# Fitting a minibinder to a DUF1330 protein

An oily side chain gains from being covered, while a polar group hidden from water needs a new hydrogen-bond partner. This site on a DUF1330 domain-containing protein from Tritonibacter litoralis mixes both kinds across its helices and strands, so a binder has to solve the two problems together.

The target sequence: MPVTVMAVTSVNEENPEALSTYLYLTTPLIHQAGGRVVRSYTVKHSLEGGDQAQTVTLIEYPSQDVVDRLFNSSEYAAIRPIREQAFCNYQVSIVE

The starting 90-residue minibinder: GQDDNVETILKLFKRLTESQAKKKIYKLFYFRAVNDKKISKKLSKNKEFKKKVKKVFKKLEKISKLEKIKEAFRELSKIFDEYGFPIAFV

The two are predicted to dock like this:
Amino acid sequence: MPVTVMAVTSVNEENPEALSTYLYLTTPLIHQAGGRVVRSYTVKHSLEGGDQAQTVTLIEYPSQDVVDRLFNSSEYAAIRPIREQAFCNYQVSIVE
Amino acid sequence: GQDDNVETILKLFKRLTESQAKKKIYKLFYFRAVNDKKISKKLSKNKEFKKKVKKVFKKLEKISKLEKIKEAFRELSKIFDEYGFPIAFV
């Protein structure tokens, strides 16, 4: 069964090289796992709660198994330190 | 949508020299195309995709102004999106 992954991110504008490196390293992994961007949104302004600029990205994968393998892979683990530098906030979830 | 991700990245270009901005475009589009089997396969099988991408890179070689470099980034992003490869933060 296809699953949708929701990534909620706030870019760290203090480290633009980390963002570009993160995109370079993760994009082929997402494609190899069969991920397809369904839609993305950038928060224009918050009505309540937070003031932080955020992007919401929805990516569909063919199954939960491929998502689990991607995020548990050694390739993705090696990328996590770059992710921590690229984003001030990062959340990724399977949604329905 | 995907234009919002592109504009987020372009905000970061204001801190770059022209040379650094070109290197980032090469990293995000040219090297991605080489290292991503789905993109490289689409480029090899679809002459129009390949032609559009090559045309922008040919222009980029001669561009020196940062605003024109940012427009090349937008153009490449749009072409890649049209063929199924939008920029996404994951």

All structures and binding outcomes here are computed, not measured. Each trial mutates the template, meaning the best design so far, and is compared with it.

## D4A

D4, in the binder's first helix, rests against target T42. Does predicted binding rise after D4A?

Yes, and D4A enters the template. A4 packs against target S40, Y41 and T42, and its backbone hydrogen-bonds to S40. Binder N5 and T8 gain hydrogen bonds to target T57 and T55. Removing a charge and some bulk probably lets the helix settle closer to the strands.

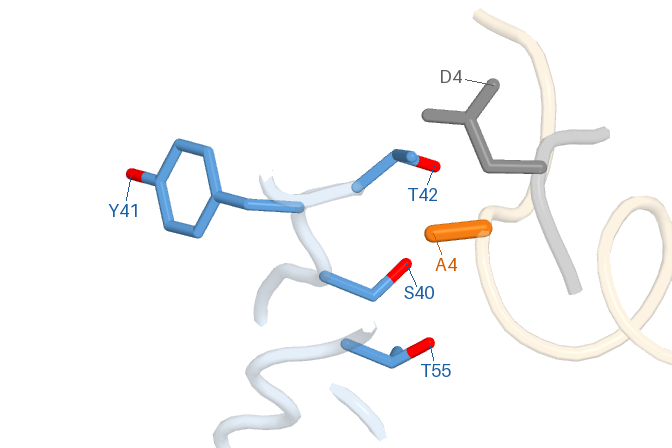
D4A beside target S40, Y41, T42 and T55, with the old side chain gray, the new one orange and target residues blue. Each close-up shows one of several predicted models, with close polar atoms joined by dashes; the text follows the consensus of the predictions, so the two can differ.

## A88V/V90A

In the binder's tail, A88 grazes target L23, I30 and their neighbours. V90 packs against target I30 and I59, its backbone hydrogen-bonding to Y22, Y76 and Y90. Does A88V/V90A gain or lose predicted affinity?

It loses affinity. No reliable bound structure emerges, so neither mutation can be singled out.

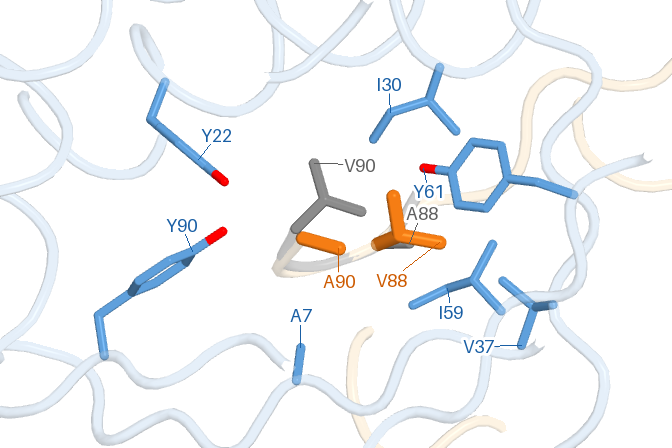
A88V/V90A with target Y22, I30, V37 and I59.

## V90D

Binder V90 lies against the hydrophobic pair I30 and I59 on the target. Does V90D show enhanced affinity in the model?

No, it is greatly diminished, and the binder's placement becomes uncertain. Burying a charged carboxylate beside two isoleucines is probably too costly.

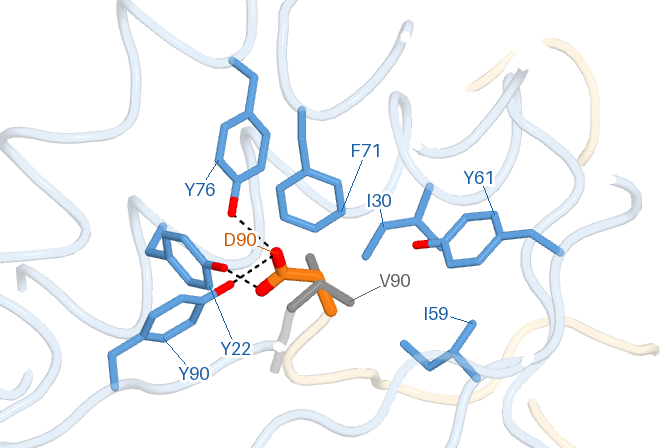
V90D among target Y22, I30, I59 and Y90.

## A4V/G84N

Binder A4 sits on target S40, Y41 and T42, while the backbone of binder G84 hydrogen-bonds to target H31. Is complex formation predicted to be favoured or disfavoured by A4V/G84N?

Disfavoured, with no dependable pose. Valine might crowd the strand, or the binder's loop might need glycine's flexibility.

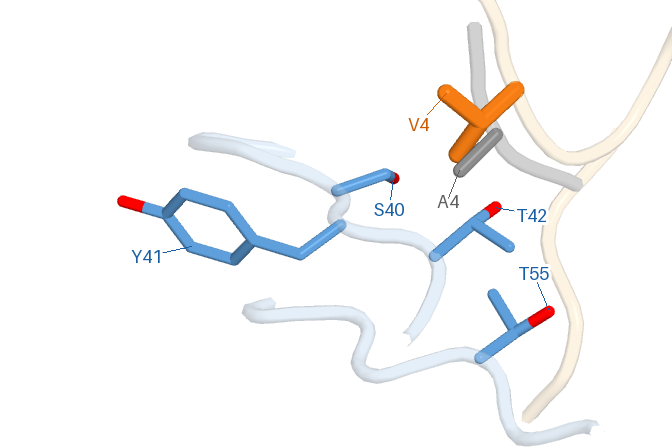
A4V beside target S40, Y41 and T42.

## R15T/F89Y

Binder R15 hydrogen-bonds to the backbone of target E13. Binder F89 nestles among target T9, V11, L19, L23, T55 and F87. Does computed binding rise after R15T/F89Y?

No, it falls steeply, and the model cannot settle on a complex. A hydroxyl may be unwelcome in this mostly oily pocket, though losing the arginine could also matter.

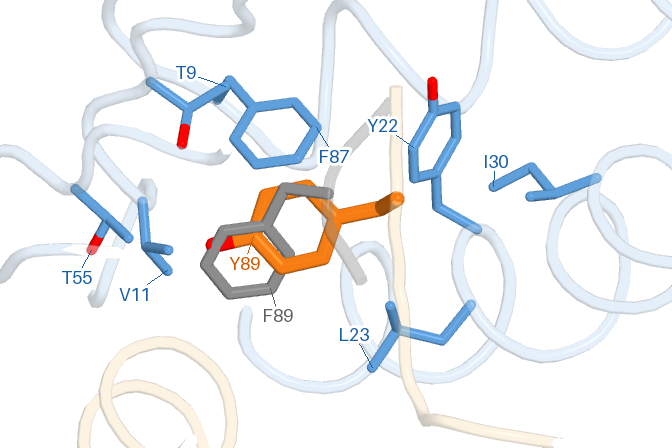
F89Y among target T9, V11, L23, T55 and F87.

## F85Y

Binder F85 leans on target T27 and H31. Is F85Y expected to gain or lose affinity?

Neither; affinity is about the same, and the template stands. Y85 keeps both contacts and adds target P28, which suggests room for the hydroxyl but little reward.

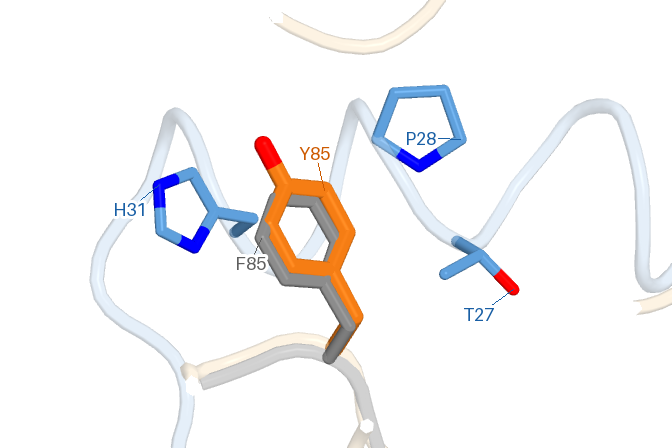
F85Y with target T27, P28 and H31.

## G84T/A88L

Binder G84 makes a backbone hydrogen bond to target H31, and A88 only brushes the patch around target I30. Does G84T/A88L enhance predicted affinity?

No, it is sharply diminished, without a credible pose. Leucine may be too long for the space, or threonine may strain the loop.

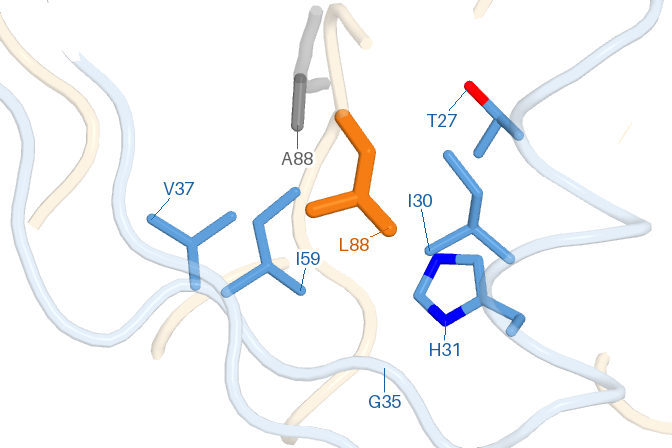
A88L near target T27, I30, H31, V37 and I59.

## A4P/I9L

In the binder's first helix, A4 contacts target S40 through T42, and I9 touches target L23. Does the model favour or disfavour complex formation after A4P/I9L?

It disfavours it, and leaves the arrangement unresolved. Proline lacks a backbone NH and could disturb the helix start, but leucine's different shape may contribute too.

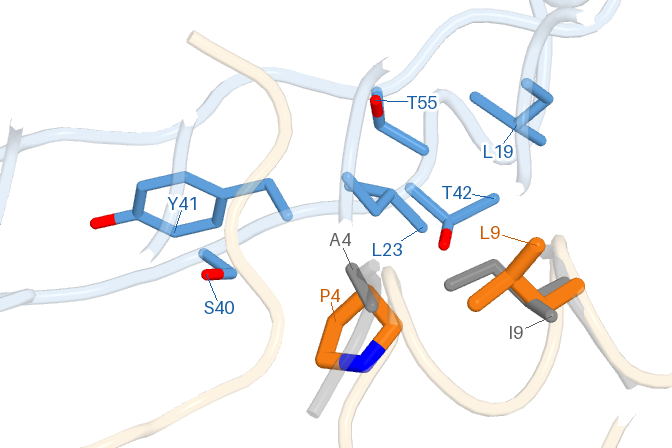
A4P/I9L with target L19, L23, S40, Y41 and T42.

## N5L/R15D

Binder N5 hydrogen-bonds to target T57, and binder R15 to the backbone of target E13. Is binding predicted to rise after N5L/R15D?

No, it falls, and no trustworthy pose remains. Leucine's side chain cannot hydrogen-bond, and aspartate would bring negative charge toward target E13 and E14. Either could explain the loss.

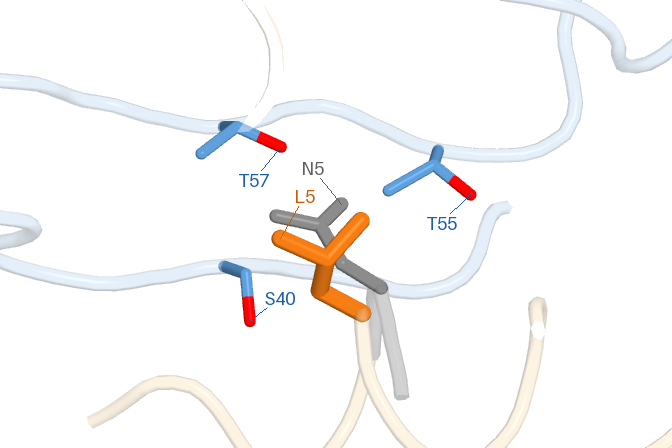
N5L near target S40, T55 and T57.

## A4I/I39M

Binder A4 lies against the target's S40 strand, and I39, in the binder's third helix, touches target P28. Does A4I/I39M gain or lose modelled affinity?

It loses a great deal, with no well-defined complex. A branched side chain may be too bulky at position 4, although methionine's share is unknown.

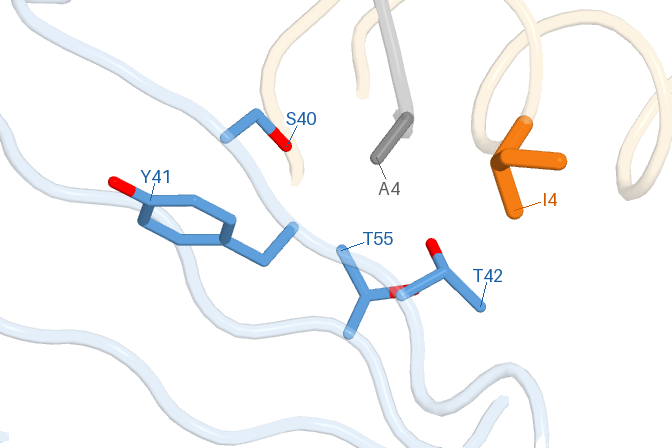
A4I against target S40, Y41 and T42.

## A4V/I39W

Again the starting points are binder A4 on the target strand and binder I39 on target P28. Does A4V/I39W show enhanced predicted affinity?

No, it is diminished. V4 still packs on the strand and W39 on P28, but the backbone bond to S40 disappears, as do hydrogen bonds from binder K24, R32 and V90. The added bulk may nudge the whole binder out of position.

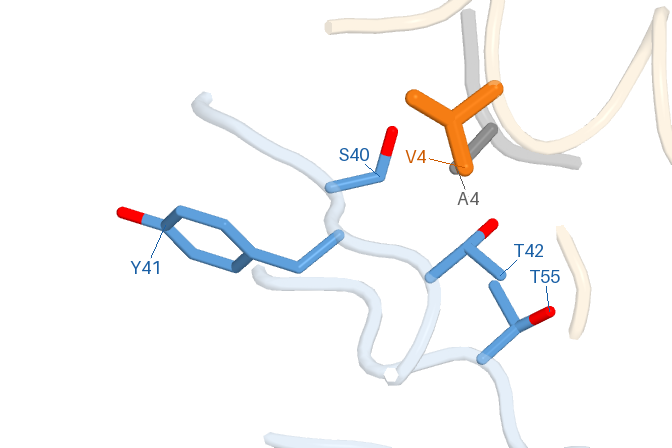
A4V with target S40, Y41, T42 and T55.

## A4V/K27I

Binder A4 touches target S40 through T42, and K27, in the binder's second helix, hydrogen-bonds to target T21. Is the modelled complex favoured or disfavoured by A4V/K27I?

Disfavoured, and its geometry is uncertain. Isoleucine cannot keep lysine's hydrogen bond. Valine at position 4 is again a suspect, though it is never tested alone.

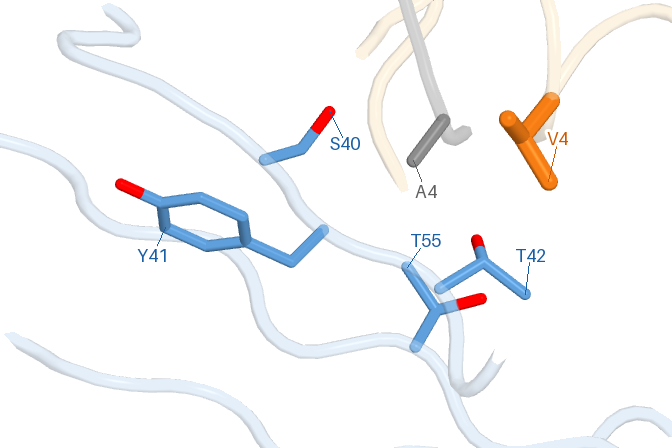
A4V next to target S40, Y41 and T42.

## D3L/F89S

Binder D3 scarcely reaches target S40, whereas F89 fills the pocket around target V11, L23 and F87. Does predicted binding rise after D3L/F89S?

No, it drops heavily, with no convincing pose. Serine would leave the pocket largely empty, making it the likelier cause.

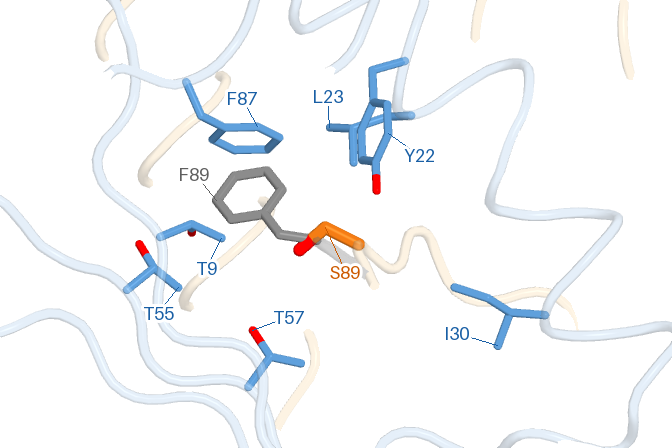
F89S among target T9, L23, T55 and F87.

## K24Y/V90A

Binder K24 forms a salt bridge with target E17 and a hydrogen bond with S20. Binder V90 packs on target I30 and I59. Does K24Y/V90A gain or lose computed affinity?

It gains a great deal and becomes the template. The binder's new Y24 packs on target P16 and S20 and hydrogen-bonds to their backbone, while binder K27 takes over the E17 salt bridge. A90 keeps I59 but releases I30. The ring's broad contact is a plausible source of the gain, though neither mutation is isolated.

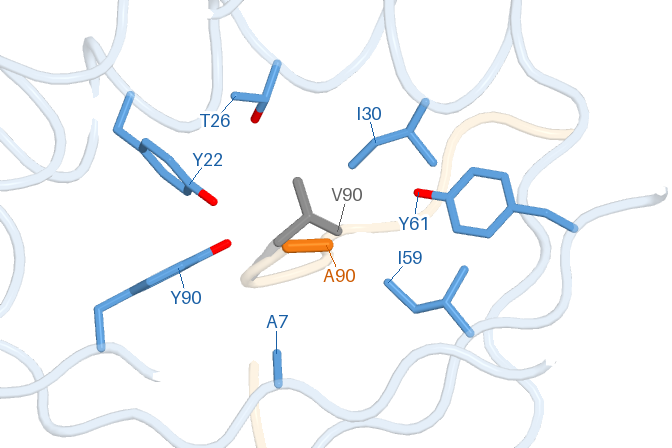
V90A with target Y22, I30, I59 and Y90.

## F85H

Binder F85 still rests on target T27 and H31. Is affinity expected to be enhanced by F85H?

No, it is diminished. H85 hydrogen-bonds to target H31 but loses T27. Since tyrosine was tolerated on the earlier template, a six-membered ring covering both residues seems more useful than this polar bond.

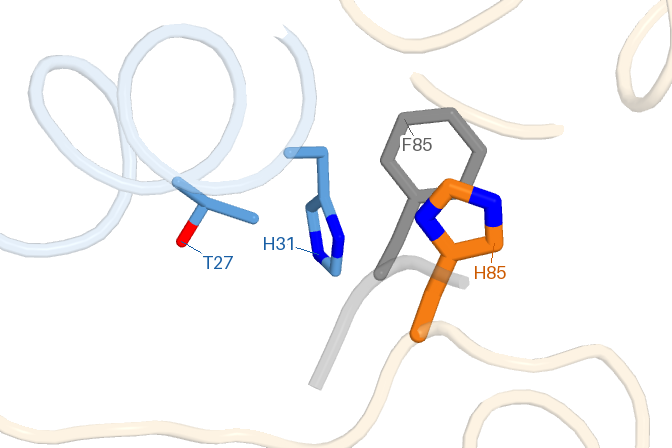
F85H beside target T27 and H31.

## I87L/A88V

Binder I87 packs against target L23, and A88 skims the patch around target I30 and V37. Is complex formation favoured or disfavoured by I87L/A88V in the prediction?

Favoured, and both mutations join the template. L87 only grazes target T27, but V88 packs on I30, H31 and V37, with a backbone hydrogen bond to T27. Valine may fill space that was previously empty. A88V/V90A fared worse earlier, so the pair's effect appears to depend on binder Y24, L87 or both.

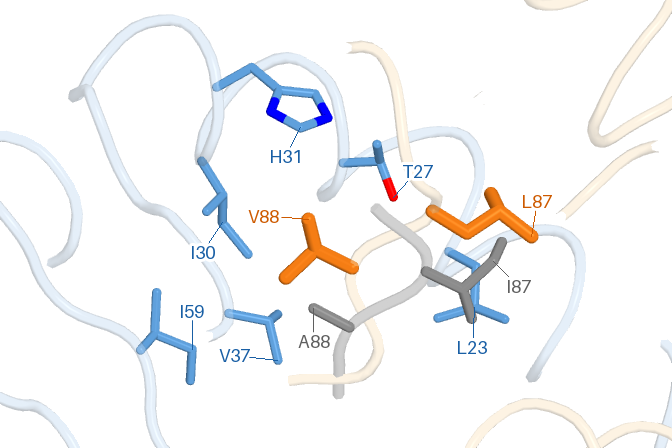
I87L/A88V with target L23, T27, I30, H31 and V37.

## G1D/N5E

The backbone of binder G1 hydrogen-bonds to target S40, and binder N5 bonds to target T57. Does modelled binding rise after G1D/N5E?

No, it falls. E5 hydrogen-bonds to both S40 and T57, but D1 makes no lasting contact, and binder T8, L12 and L28 each lose a packing partner. Two added negative charges may cost more than the extra bond repays.

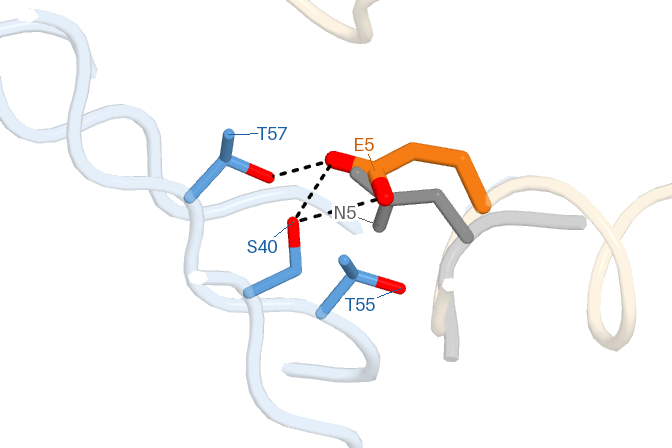
N5E near target S40, T55 and T57.

## What this target wants

The best design carries D4A/K24Y/I87L/A88V/V90A. It is predicted to bind far better than the starting one, with a confidently modelled interface.

The final sequence: GQDANVETILKLFKRLTESQAKKYIYKLFYFRAVNDKKISKKLSKNKEFKKKVKKVFKKLEKISKLEKIKEAFRELSKIFDEYGFPLVFA

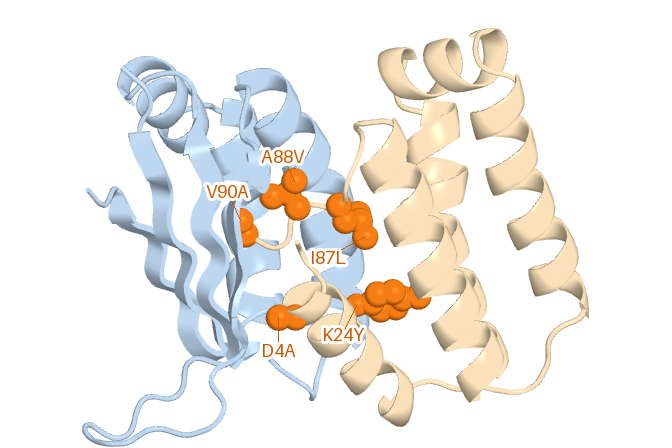
The whole final complex, with the target pale blue, the binder pale orange and side chains that differ from the start as orange spheres.

The predictions favor a hydrophobic binder tail: phenylalanine at 89 in the pocket around target V11, L23 and F87, valine at 88 against target I30 and V37, and alanine at 90 against target I59. Those last two are preferred in the company of binder Y24 and L87. Position 85 suits phenylalanine or tyrosine.

On the binder's first helix, they favor a small residue at 4 and a neutral hydrogen-bonding one at 5, facing the target's strands. On the second, they favor tyrosine at 24 over target P16 and S20, with K27 available for polar contacts.

The clearest things to avoid are aspartate at binder position 90 and histidine at 85. Designs that enlarge position 4, replace G84 or R15, or make position 89 polar are also predicted to bind worse, though that evidence comes only from paired mutations.